# Fitting a helical minibinder to a Nitrospirota peroxiredoxin

The chemical problem at this site is how to cover a mostly nonpolar, helical surface while accommodating its charged rim. Methionines, alanines and valines offer a binder little to hydrogen-bond with beyond their backbone, while the lysine and acidic residues beside them call for polar partners. The target is a peroxiredoxin from Nitrospirota, possibly a single domain of it, and the binder is a 78-residue miniprotein. None of these binders has been made or assayed, so every structure and outcome here is computed.

Target sequence: MSTTSKFVIFAHNATYDKLHQVATLGMTAAAMGKDVIIVLLFWTIKKLAEGKIDQIDFPPEYAESAEEVTRLLKEKKVPKISEMFQDAKHVGKLRLIACSAGLEYMGVDAGAVERSVDEVLGLPAILSLTTDAETKLFI

Starting binder: HETEEERAERRSIIERSKFMLRILKGVYRALAKEVSGDPSLAEYLSNIDQSIERVLRFLREFAPGDDDEEVLEAFYGN

In the starting model, binder helix 1 lays F19, M20, I23 and V27 across a patch that includes the target's M27, T28, V78, P79, M84 and V91. At the rim, binder E15 rests against target K77, and binder R16 forms a salt bridge with target D87. Helix 2 runs past the target's A31 to K34 and its H90 and V91, making hydrogen bonds mostly to backbone. Each candidate is built from the best design so far and compared with it.

## I23N

I23N is predicted to be neutral for binding. The isoleucine in helix 1 sits against target M27, whereas the polar asparagine only grazes it. Binder E15 also loses touch with target K77, and binder R54 gives up its hydrogen bond to the backbone of target H90. These losses seem affordable in this pose, but nothing is gained and the starting design stays.

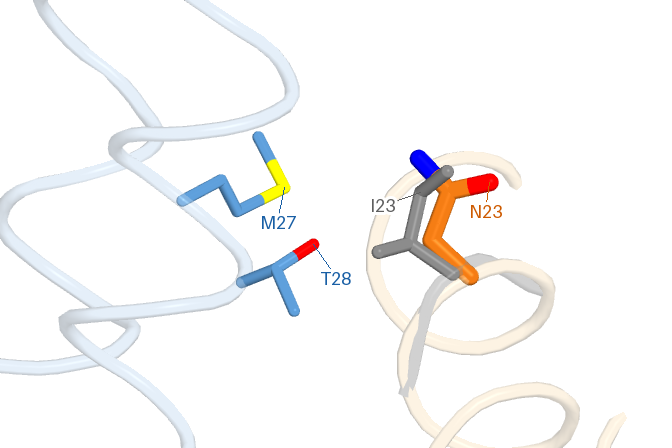
I23N beside target M27 and T28, with the old side chain in gray, the new one in orange and target residues in blue. Throughout, dashed lines are the polar contacts of just the one model drawn; the text counts only contacts that most of the models share.

## E15W/S51P

With E15W/S51P, predicted affinity falls sharply. Binder E15 lies against target K77, while S51 touches target A31 and V91 and hydrogen-bonds to the V91 backbone. The variant has no reliable docked position. Tryptophan removes a charge that complements the lysine, and proline removes a hydroxyl and probably distorts helix 2. Either could be responsible.

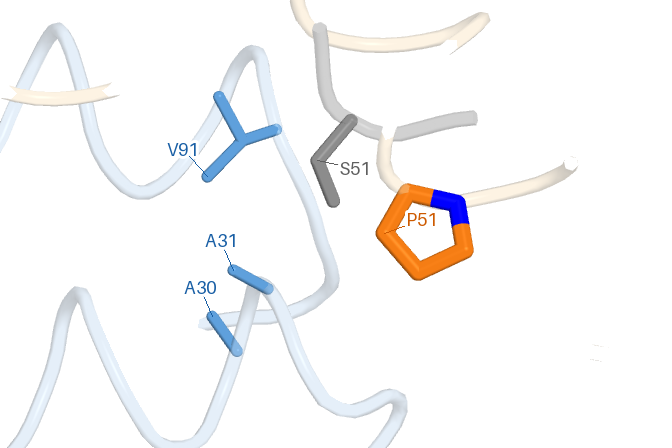
S51P with target A30, A31 and V91.

## S12E

In the S12E variant, modelled recognition of the target is poorer. The serine in helix 1 just brushes target E83, and with glutamate there the complex becomes uncertain. The likely reason is repulsion, since the longer side chain brings a negative charge toward an acidic part of the rim.

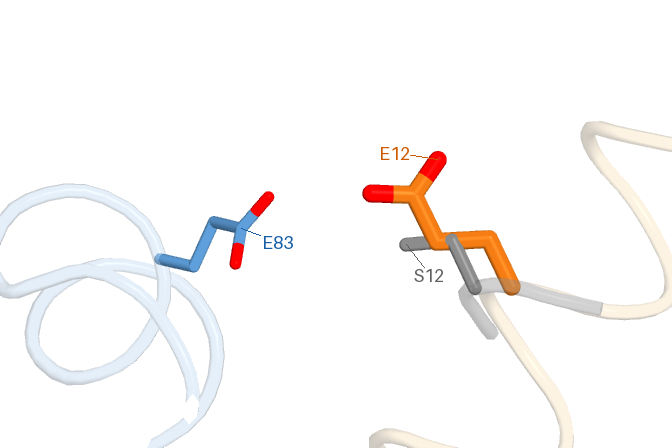
S12E with target E83.

## N47P/R54K

Should the binder carry N47P/R54K, its affinity is expected to fall. N47 contacts target M32 and G33 and hydrogen-bonds to the M32 backbone, while R54 bonds to the backbone of target H90 and V91. No convincing arrangement emerges for the variant. Proline lacks the amide hydrogen that a helix needs, and lysine keeps arginine's charge without its broad set of hydrogen-bond donors. The two effects cannot be separated here.

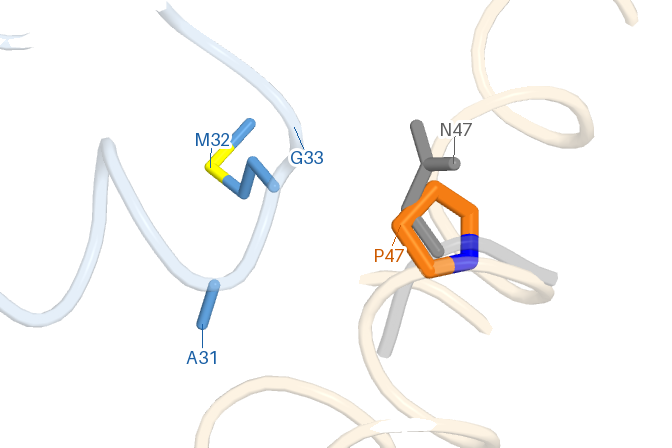
N47P with target A31, M32 and G33.

## P39E

P39E is a large predicted gain for binding. Neither residue at this helix 2 position makes a lasting contact with the target, so the differences appear elsewhere. Binder R16 adds a salt bridge to target E83, F19 reaches target M27, and M20 reaches target H90. In exchange, binder F19 leaves target V78, V27 leaves target T28, and Y44 loses its hydrogen bond to target K34.

Glutamate may alter how helix 2 begins, and thus how the helices are presented, or it may help through overall charge. The contacts do not establish a cause. P39E is carried forward.

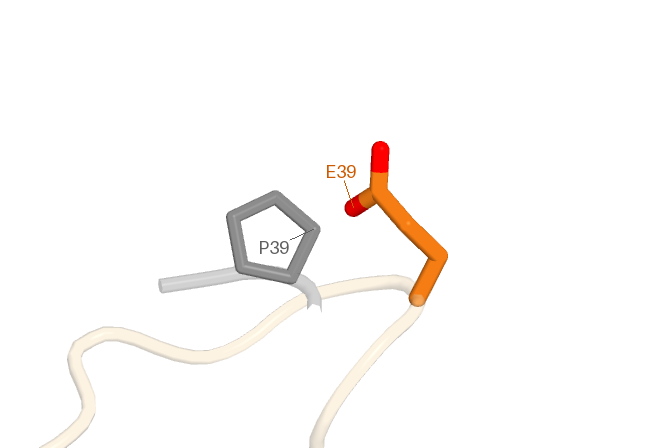
P39E, with the old binder superposed on the new pose and no target residue near enough to draw.

## N47E/E61K

The prediction for N47E/E61K is an improvement. In the P39E background neither helix 2 position holds a steady contact with the target, before or after the change, yet the binder shifts. Its L24 and Y28 now meet target M32, and F19 regains target V78. Meanwhile binder I23 leaves target M27, M20 leaves target H90, and R16 lies less closely against target D87 while keeping the salt bridge.

Better burial of the target's M32 is a plausible source of the benefit, though neither change can claim it alone. Both are kept, and the best design so far is P39E/N47E/E61K.

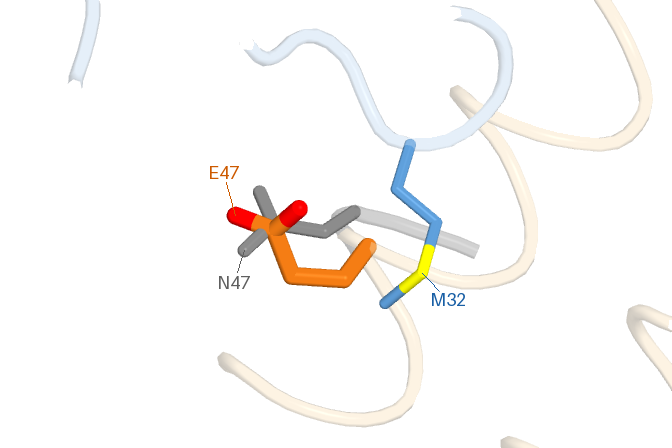
N47E and target M32, with the old binder superposed on the new pose.

## R22E

Computed affinity drops steeply after R22E. The arginine in helix 1 has no persistent partner on the target, yet the glutamate variant cannot be placed with confidence. The contacts do not explain this. Reversing the charge might disturb the binder's own helices or its longer-range electrostatics.

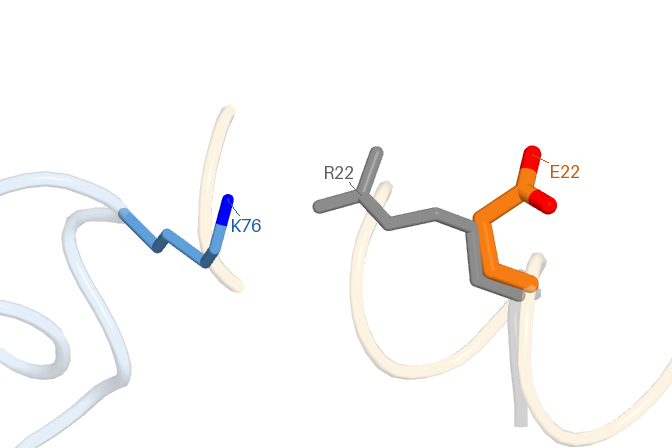
R22E with target K76.

## R54L

The R54L variant is predicted to recognize the target much less well. In the shifted pose, binder R54 lies along target A31 and G33 and hydrogen-bonds to the A31 backbone. Leucine is shorter and has no side-chain donor, and the model finds no dependable complex. This suggests that the position needs a polar tip able to reach the backbone carbonyl, even amid nonpolar neighbors.

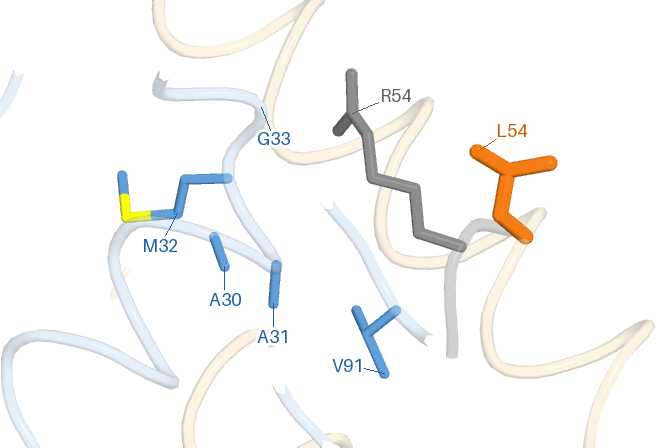
R54L superposed on the earlier design's pose, with target A30, A31, M32, G33 and V91.

## R16K

If the binder carries R16K, its affinity is expected to fall a long way. The arginine leans on target P79 and E83 and makes salt bridges to both E83 and D87. With lysine, the docking is unresolved. Charge alone is apparently insufficient: a wide, flat guanidinium can span neighboring carboxylates more readily than lysine's compact ammonium group.

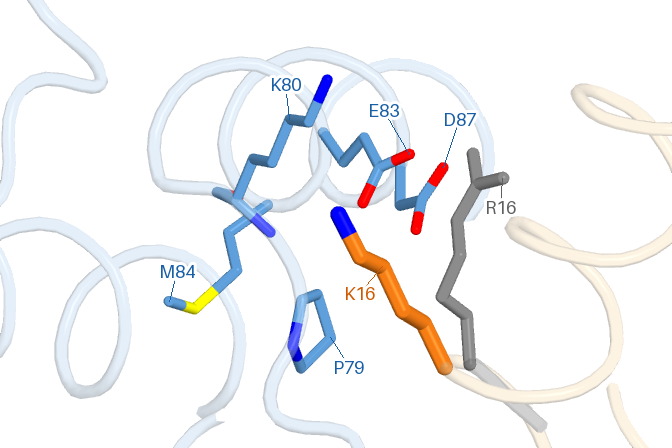
R16K superposed on the earlier design's pose, with target P79, K80, E83, M84 and D87.

## L24M

L24M is a predicted loss for binding. The leucine in helix 1 fits against target A31 and M32, whereas methionine only skims these and T28. Binder S51 also loses its hydrogen bond to the backbone of target A31. Both side chains are hydrophobic, so shape probably decides the matter, with branched leucine filling the space better than a slender, flexible chain.

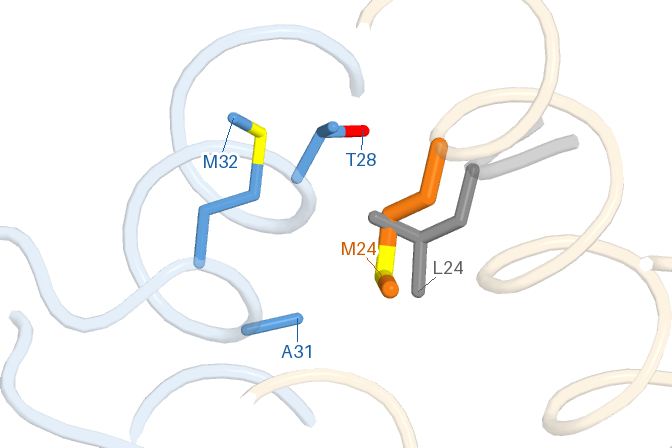
L24M with target T28, A31 and M32.

## F19W/Y28L

For F19W/Y28L, the calculation shows a major setback. Binder F19 nestles among target M27, V78, P79 and M84, and binder Y28 covers target M32. The variant settles into no trustworthy position. Tryptophan may be too bulky for the first site, and leucine may be too short for the second, but the pair does not tell us which matters.

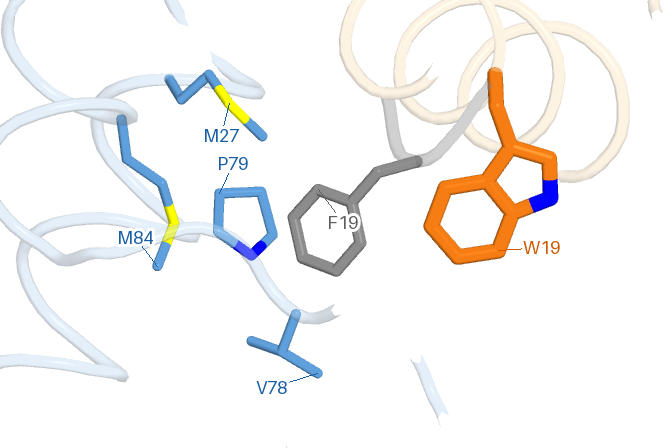
F19W superposed on the earlier design's pose, with target M27, V78, P79 and M84.

## L31F

Predicted affinity is maintained with L31F. The leucine in helix 1 only just reaches target M32, and the larger phenylalanine makes fuller contact. An aromatic ring suits methionine, but binder L24, V27 and Y28 already surround this one, which may leave little to gain. The change is not kept.

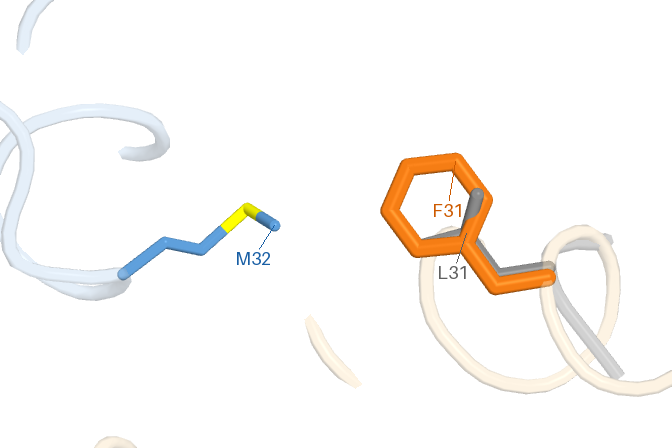
L31F with target M32.

## F62L

In the F62L variant, computed recognition is far poorer. The phenylalanine in helix 2 rests against target H90, and with leucine there is no well-defined complex. Leucine keeps the hydrophobicity, so the ring's reach or its flat face against the histidine is probably what counts.

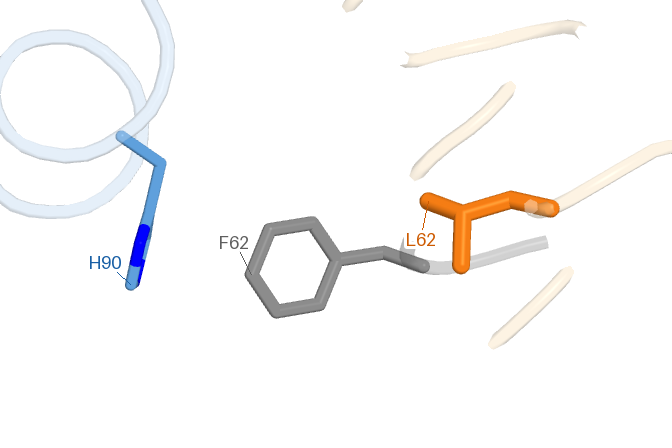
F62L superposed on the earlier design's pose, with target H90.

## R54Y

With R54Y in place, affinity is expected to drop heavily. Binder R54's contacts with target A31 and G33, including the hydrogen bond to the A31 backbone, give way to an uncertain docking. Tyrosine can donate a hydrogen bond, but from a rigid, uncharged ring. Taken with R54L, and less directly with N47P/R54K, this points to a need for arginine's flexible reach and guanidinium together.

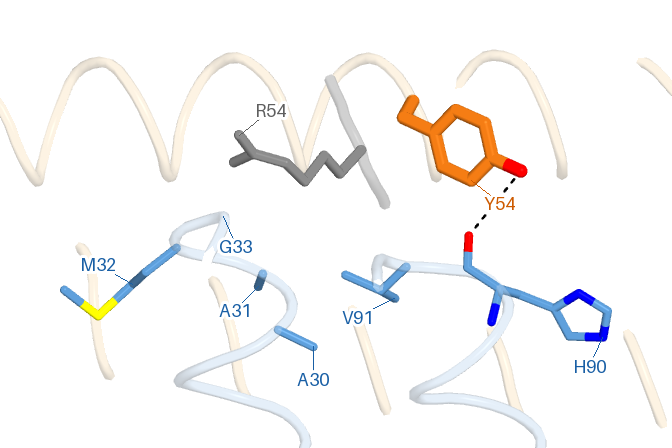
R54Y with target A30, A31, M32, G33, H90 and V91.

## F58S

F58S is a severe predicted loss for binding. The phenylalanine in helix 2 covers target D87, H90 and V91, and the serine variant yields no credible pose. A small hydroxyl side chain would leave that surface exposed and might also loosen the binder's own helix packing.

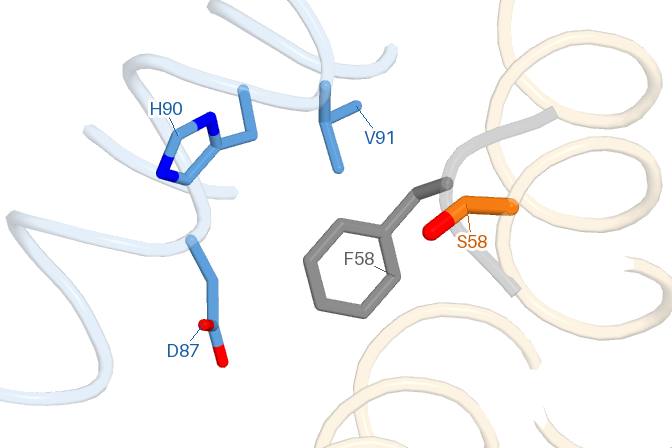
F58S superposed on the earlier design's pose, with target D87, H90 and V91.

## E15N/K61R

The modelled result of E15N/K61R is a large setback. Binder E15 sits against target K77, while binder K61 has no regular contact, and the variant's placement is unreliable. Losing the negative charge beside the lysine would fit both this candidate and E15W/S51P. However, E15 is never changed alone, and I23N loses the same contact without apparent cost, so the explanation is tentative.

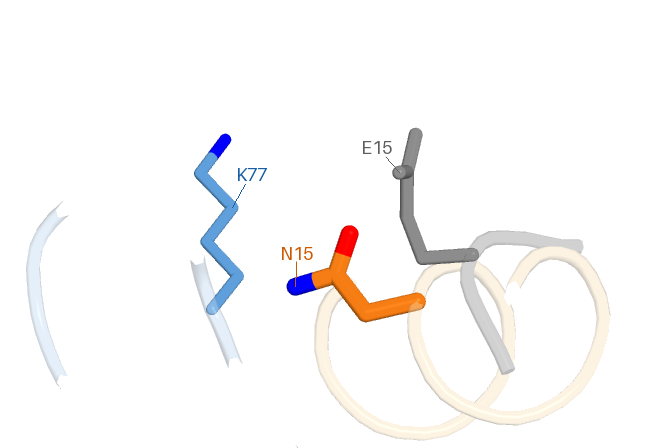
E15N with target K77.

## What this target wants

The best design overall is P39E/N47E/E61K, which has a confidently modelled interface and is predicted to bind far better than the start.

Final binder: HETEEERAERRSIIERSKFMLRILKGVYRALAKEVSGDESLAEYLSEIDQSIERVLRFLRKFAPGDDDEEVLEAFYGN

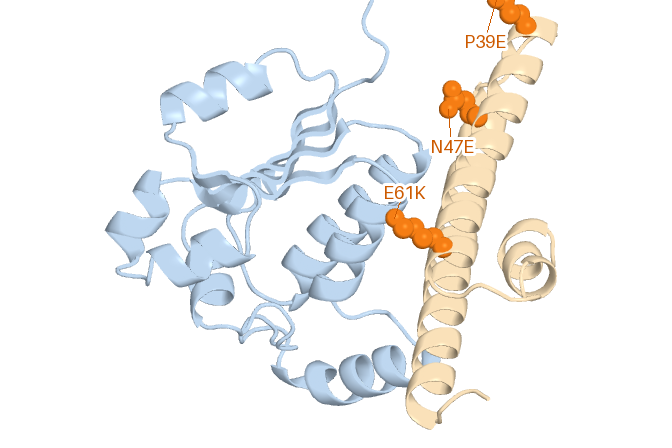
The final complex, with the target in pale blue, the binder in pale orange and the side chains that differ from the start as orange spheres.

The predictions favor a closely fitted nonpolar center. On helix 1, binder F19 and M20 cover the patch around target M27, while L24, V27 and Y28 enclose target M32, with leucine preferred to methionine at 24. On helix 2, they favor aromatic rings at 58 and 62 against target H90. Binder positions 23 and 31 appear more forgiving in the backgrounds tried.

Around that center, the models favor arginine at binder position 16 for target E83 and D87, and arginine at 54, alongside S51, for the backbone of target A31. Glutamate at 15, beside target K77, is a less certain preference. Away from direct contact, they favor keeping binder R22, E39 and the E47/K61 pair, so positions outside the interface deserve attention too.

The predictions argue against an acid at binder position 12, against shrinking the helix 2 aromatics and, more tentatively, against prolines within that helix. They also caution against swaps that merely look conservative, because this surface appears to read side-chain shape as closely as charge or hydrophobicity.